# Designing a minibinder against a glutamine amidotransferase

A tyrosine on an otherwise largely aliphatic helix face was the landmark of this site, which belongs to a glutamine amidotransferase from Eubacteriales. The sequence used may be just one domain of the protein.

Target sequence: MKKIIYLYILESMAEWEVGYILQAISMESMLKKQNREFVIKTVGTSKNPIQTIGGLTITPDCLLDEMDEYNMVALLLPGAESWNSEENNQILEKALSYIDNGILVGAICGATLALADLKV

Starting binder, 92 residues: SKVKELLRKARDEGKPVAPDGGDPVIAIYPPKPTADNLPDYARELKKRFLEAAKEFLRALNGEEDDEDVDAIIDFIEAVLDPEDRDKLVFEN

Co-folded model of the target and the binder:
Amino acid sequence: MKKIIYLYILESMAEWEVGYILQAISMESMLKKQNREFVIKTVGTSKNPIQTIGGLTITPDCLLDEMDEYNMVALLLPGAESWNSEENNQILEKALSYIDNGILVGAICGATLALADLKV
Amino acid sequence: SKVKELLRKARDEGKPVAPDGGDPVIAIYPPKPTADNLPDYARELKKRFLEAAKEFLRALNGEEDDEDVDAIIDFIEAVLDPEDRDKLVFEN
């Protein structure tokens, strides 16, 4: 069974905040245990690459409307300096829906505030 | 709202919190670093992110006691812990 963990990427994200999570997921998948293999995919609002605070350039694997929500098991929302941009409202609305439907959402730092402040 | 309450709790406790039903929200709210406290601040921040990773993987697997996850996190912490750095030096 394919299990997808989506990492939302956005301009000026603090990419180090997900470093240990991604490392641990990858190490768990290497164990090859049943139901513990995950695929990590990045998702963004445009095909243009973003720049992280730590100096990385990241191009998303897919756009929001291309997410495989049927196979998705989790969403990660990192901290970032750009959460105030209105383009991020869509993923925040999706995240609230995912939480209501029992899909795991990890929100870090400024992402927690953005999620809490979203008017729906 | 229920979501805002969970996010505020995660922020205030400095740890991942799960809603009823086991869906954690990870909130890390570190103090601002200074030149004088940077090494201690970095170690505390590392510890919080490792704890968040542990709780996230436990939630993914649906198990509160997960020895494989614990071992993975312990390995990552031990390799990156400055106090254990001398254990990685090869002897001549």

Every structure and every verdict on binding here came from computation, and none from experiment.

At the start, the binder's second and third helices lay against that tyrosine, target Y20, and its neighbors. Binder I28, on a strand, touched target I108, while the first helix rested on target I99, T112, L115 and A116. All mutations were in the binder, and each variant was built on and compared with the running best.

## K4R/L7Y/R11Y

K4R/L7Y/R11Y was expected to make little difference and was not kept. In the first helix, R4 added hydrogen bonds to the backbone of target L115, A116 and L118. Y7 traded target A116 for I99, and Y11 settled against target C109 and L113. This surface apparently accepted larger side chains without rewarding them as a set.

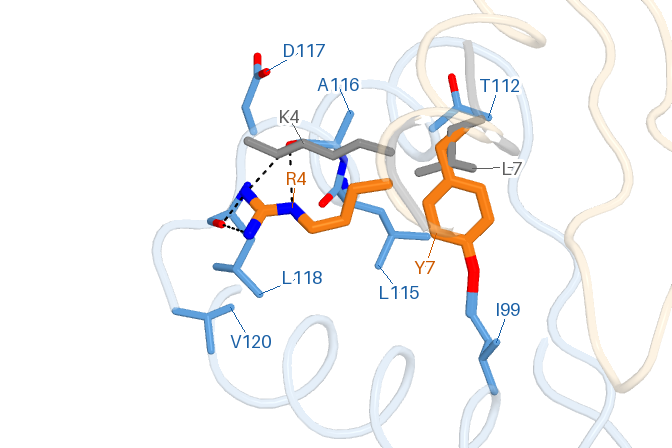
L7Y and K4R near target I99, T112, L115, A116 and L118, with old side chains gray, new ones orange and target residues blue. The close-ups each come from a single predicted structure, whose polar contacts are dashed; the text goes by what most predictions agree on, which may be fewer bonds.

## I76L

I76L was expected to hurt, and the starting design stayed. In the third helix, I76 had nestled among target Y20, Q23, A24 and M27. Leucine is equally large but branches farther from the backbone, so shape may have mattered, although the variant could not be placed reliably enough to tell.

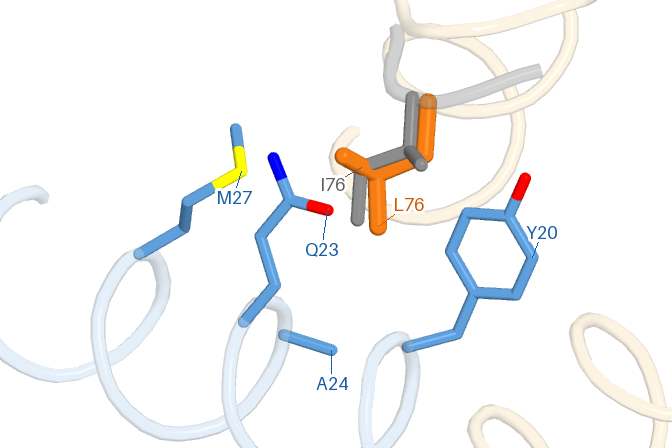
I76L beside target Y20, Q23, A24 and M27.

## A53V/L60F/I76H

The prediction for A53V/L60F/I76H was that it would hurt, so it was dropped. In the second helix, A53 had met target Y20 and I21, and L60 had met target I5, F38 and L104. Added bulk there, or a polar ring at 76, could have spoiled the fit, but no trustworthy model of the complex emerged.

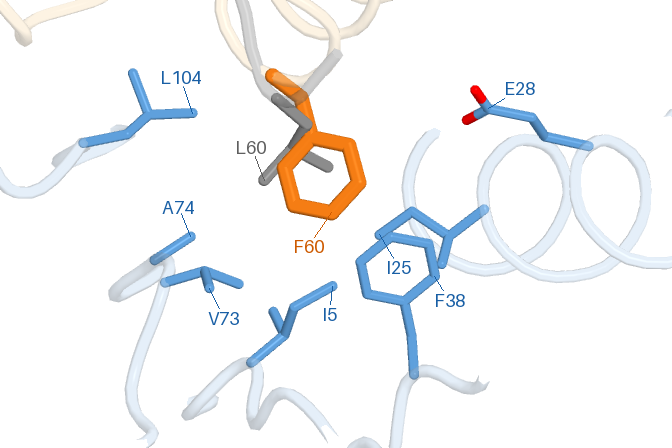
L60F among target I5, I25, F38 and L104.

## P24R/V25L/E77D

P24R/V25L/E77D was expected to help and became the running best. P24 and V25, where a loop enters the binder's strand, had only grazed the target. R24 lay along target G102, I103 and L104, hydrogen-bonded to the G102 backbone and paired its own backbone with target V105. L25 reached target I99 and V105, while position 77 still had no lasting contact. Proline lacks a backbone NH, so replacing it plausibly favored strand pairing, though no mutation was tested separately.

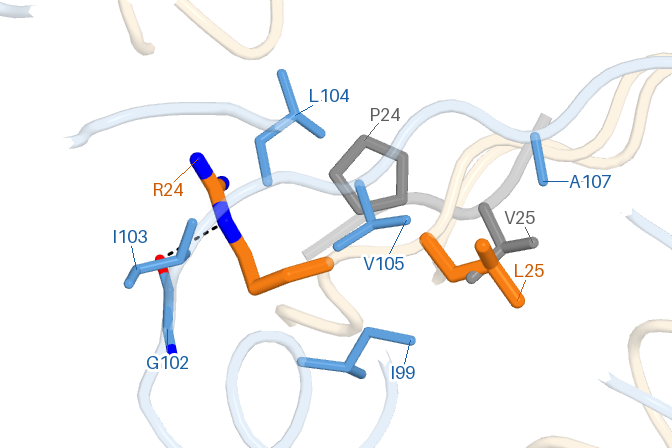
P24R and V25L near target I99, G102, L104 and V105, with the old binder laid onto the new pose.

## N92S

No real change was expected from N92S, and it was set aside. Neither side chain at the binder's C-terminus engaged the target steadily.

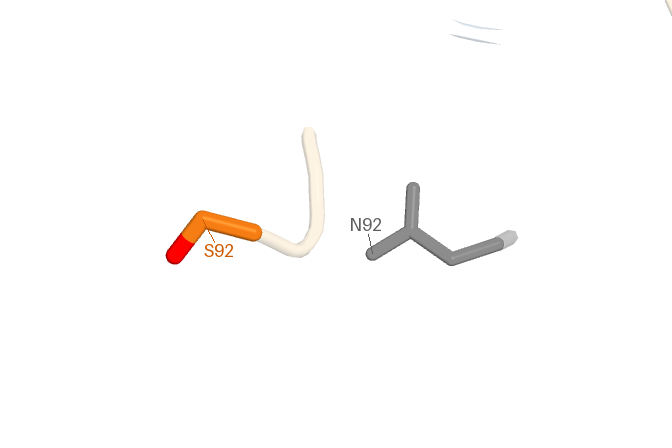
N92S, with the old binder laid onto the new pose and no target residue near enough to draw.

## I28A/R43K/F49Y

I28A/R43K/F49Y was expected to hurt and was discarded. A28 kept the backbone hydrogen bonds to target A107 and C109 but lost the packing against I108. In the second helix, Y49 added contact with target W16 and a hydrogen bond to E17, while position 43 stayed off the interface. Lost hydrophobic contact may have outweighed the new bond.

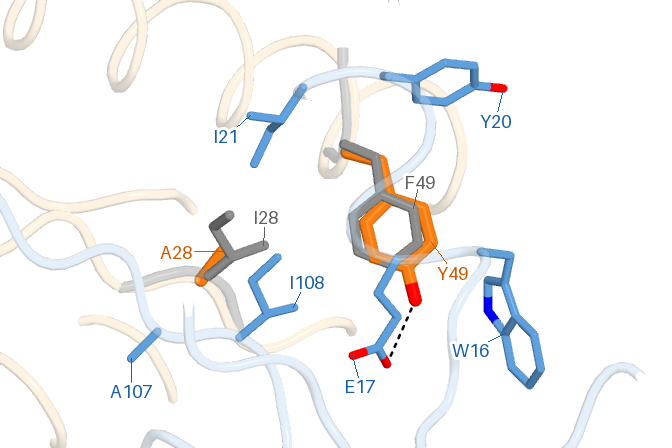
I28A and F49Y near target W16, E17, Y20 and I108.

## E91F

With E91F, predicted binding held level, and the running best stood. Neither residue at this tail position had a stable target contact, so the ring apparently found nothing to cover.

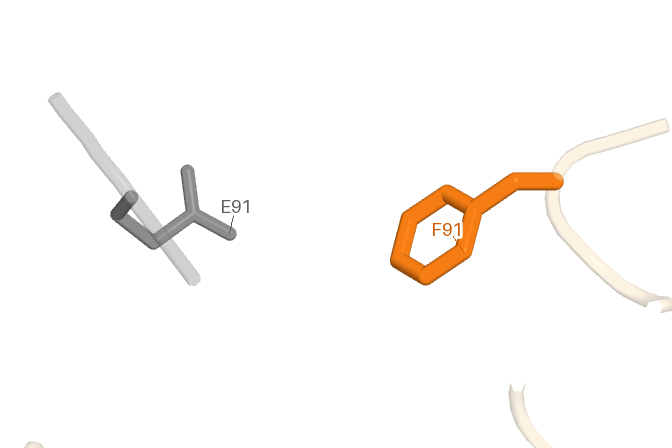
E91F, with the old binder laid onto the new pose and no target residue within drawing range.

## D23V/I26V/F75Y

D23V/I26V/F75Y was expected to help, and all three mutations were carried forward. V23 brushed target I99, where the aspartate had made no lasting contact. V26 gave up packing on target L104 but remained paired with V105 and A107, and Y75 rested on target M27 as F75 had. Elsewhere, binder I28 gained a backbone hydrogen bond to target T112, and binder F56 reached target G106. The strand may have seated better, but no single mutation could be credited.

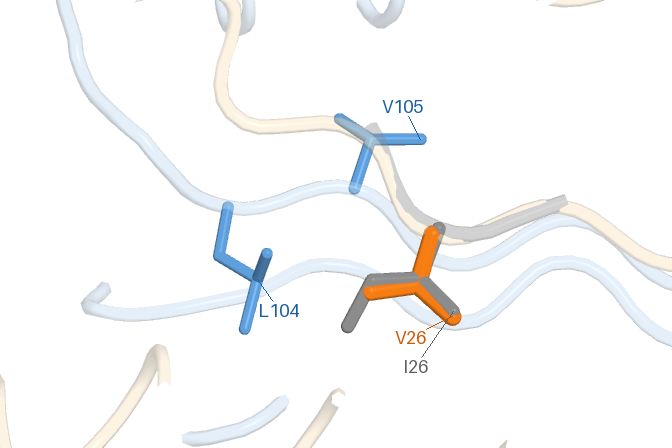
I26V beside target L104 and V105.

## V26T/A27P/F56L

V26T/A27P/F56L was expected to hurt badly and was rejected. The binder shifted, and T26 lost its pairing with target V105 while keeping A107. P27 lost the alanine's faint contacts. In the second helix, L56 held target I21 and L104 and gained L76, but no longer reached A74 or G106. A proline within the strand and a smaller hydrophobic anchor were both plausible causes.

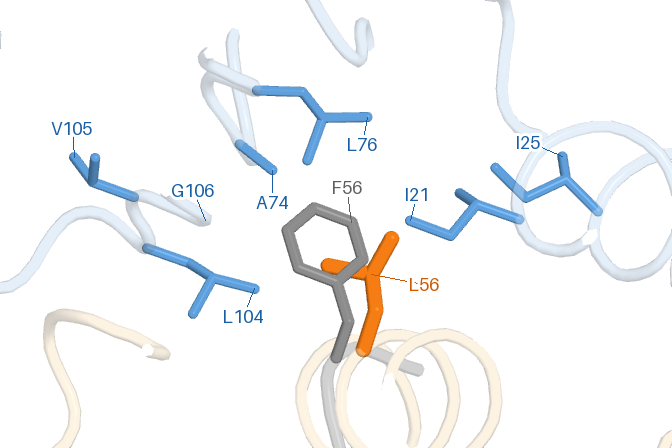
F56L among target I21, A74, L76, L104 and G106.

## N61L

On its own, N61L was expected to help, and it joined the running best. Late in the second helix, N61 had hydrogen-bonded to target E28 and touched R36. Leucine gave up that bond and packed against target E28, R36 and F38. Charged side chains have nonpolar stems, which together with the ring probably suited leucine. Binder D65 also gained a salt bridge to target R36, and binder D66 no longer sat close to the like charge of target E28.

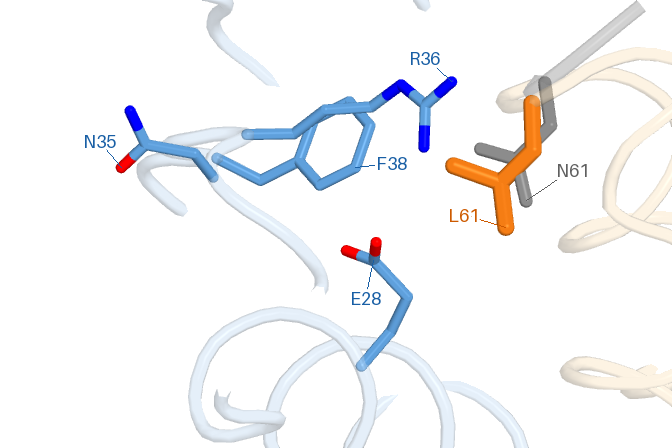
N61L beside target E28, R36 and F38.

## D65F

D65F was expected neither to help nor to hurt, so aspartate stayed. The mutation removed this loop's salt bridge to target R36, and the ring found no regular partner. The bridge therefore seemed to contribute little.

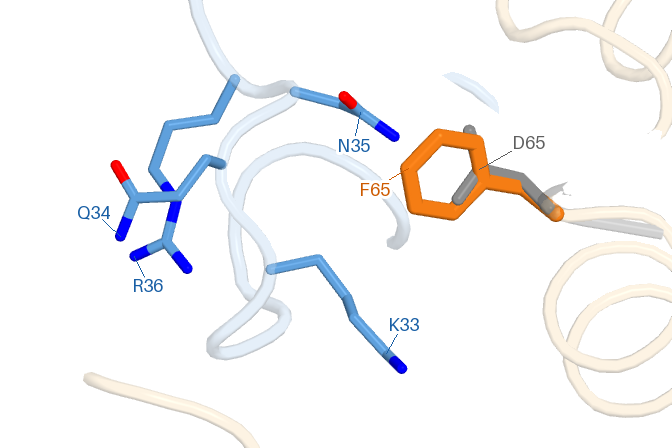
D65F near target K33, Q34, N35 and R36.

## L7A/I28A/A42G

L7A/I28A/A42G was expected to hurt severely and was not adopted. A7 touched target T112 but lost L115 and A116, while A28 lost target I108 and the hydrogen bond to T112. Binder K4 also lost its bonds to the target backbone. Position 42 had no steady contact, though glycine can destabilize a helix. Trimming hydrophobic side chains probably loosened this side of the interface.

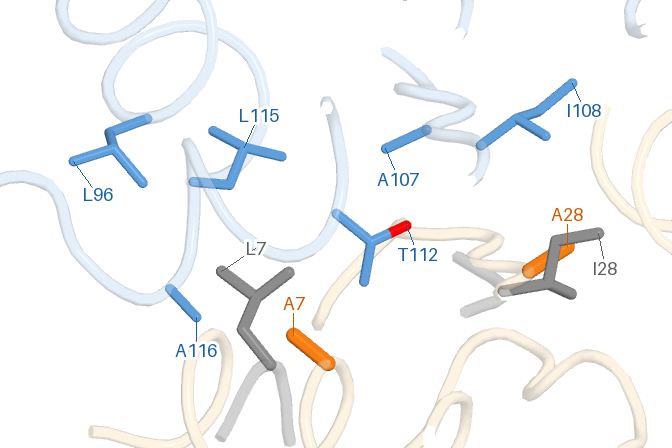
I28A and L7A near target I108, T112, L115 and A116.

## I28A/F49Y/K54R

Expected to hurt, I28A/F49Y/K54R left the running best in place. A28 again lost target I108, along with the bond to T112. Y49 kept the phenylalanine's packing and hydrogen-bonded to target E17, and position 54 stayed clear of the target. The new bond apparently could not offset the losses.

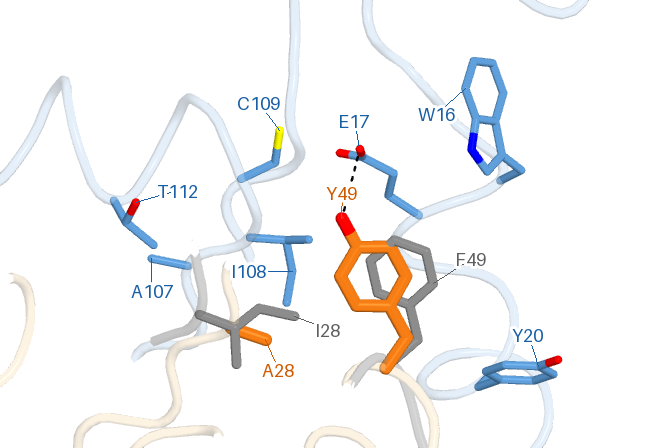
F49Y and I28A near target E17, Y20, I108 and T112.

## I28A/F49Y/I76L

I28A/F49Y/I76L was expected to hurt heavily and was abandoned. Beyond the same losses at 28, Y49 slipped off target Y20, and L76 kept Y20 but lost Q23, A24 and M27. The steeper decline than with K54R pointed toward the leucine.

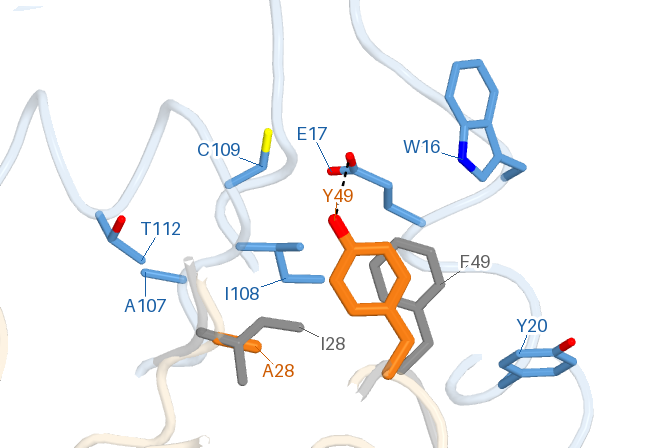
F49Y and I28A beside target W16, E17, Y20 and I108.

## I28A/F49Y/R58H

I28A/F49Y/R58H, too, was expected to hurt and was not retained. Position 58 made no steady contact, and A28 and Y49 behaved as they had alongside K54R. The recurring decline implicated the shared pair, without separating I28A from F49Y.

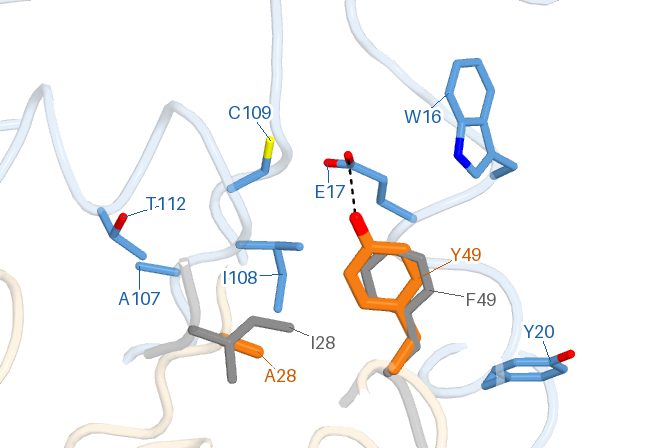
F49Y and I28A with target E17, A107, I108 and C109.

## L7A/I28A/I76L

L7A/I28A/I76L was expected to hurt greatly, leaving the running best unchanged. The binder moved, and A28 lost even its backbone pairing with target A107 and C109. A7 touched only target T112, and L76 only target Q23 and M27. Weakening several anchors together probably let the binder slide.

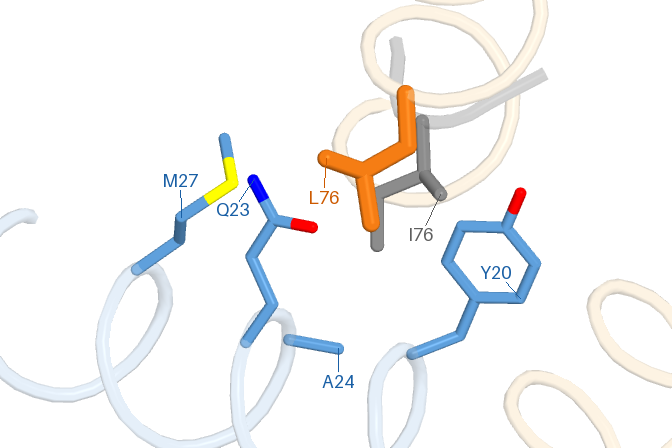
I76L near target Y20, Q23, A24 and M27.

## I76L

Tested alone on the current running best, I76L was expected to hurt sharply and was rejected. Leucine retained target Q23 and M27 but lost Y20 and A24. Every variant replacing I76 had fared worse, suggesting that isoleucine's branch near the backbone fitted this helix face particularly well.

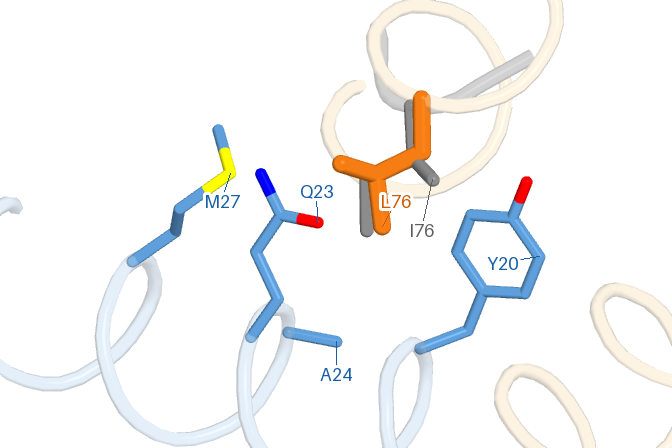
I76L against target Y20, Q23, A24 and M27.

## The resulting design

The overall best carried D23V/P24R/V25L/I26V/N61L/F75Y/E77D. It was predicted to bind far better than the start, with a confidently modelled interface.

Final binder: SKVKELLRKARDEGKPVAPDGGVRLVAIYPPKPTADNLPDYARELKKRFLEAAKEFLRALLGEEDDEDVDAIIDYIDAVLDPEDRDKLVFEN

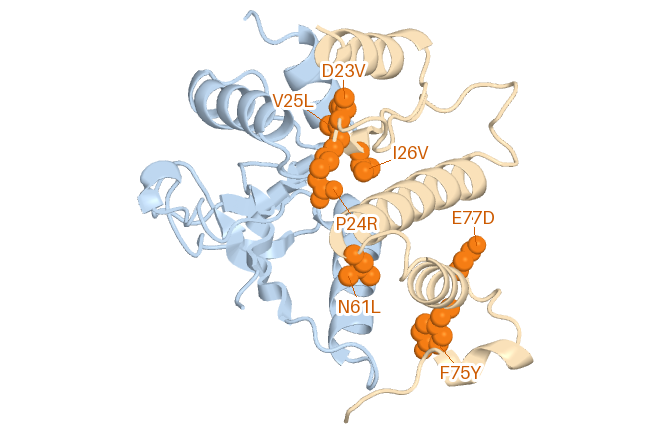
The final complex, with the target pale blue, the binder pale orange and side chains that differ from the start as orange spheres.

## What this target wants

The predictions favored a binder strand paired with target V105, A107 and C109, with arginine at 24, leucine at 25, valine at 26 and isoleucine at 28. Variants with proline at 27 or alanine at 28 all fared worse, though always alongside other mutations.

The clearest preferences were isoleucine at binder 76, against target Y20 and A24, and leucine at binder 61, against target E28, R36 and F38. The best model also kept binder F49 and a small A53 beside target Y20, F56 and L60 on the hydrophobic patch around target L104, and L7 on target L115 and A116, although these were only tested in groups.

Overall, the predictions favored backbone pairing and closely fitted nonpolar side chains. They argued against shrinking these anchors or swapping I76 even for its isomer, and showed no gain from aromatic residues at binder 65 or 91.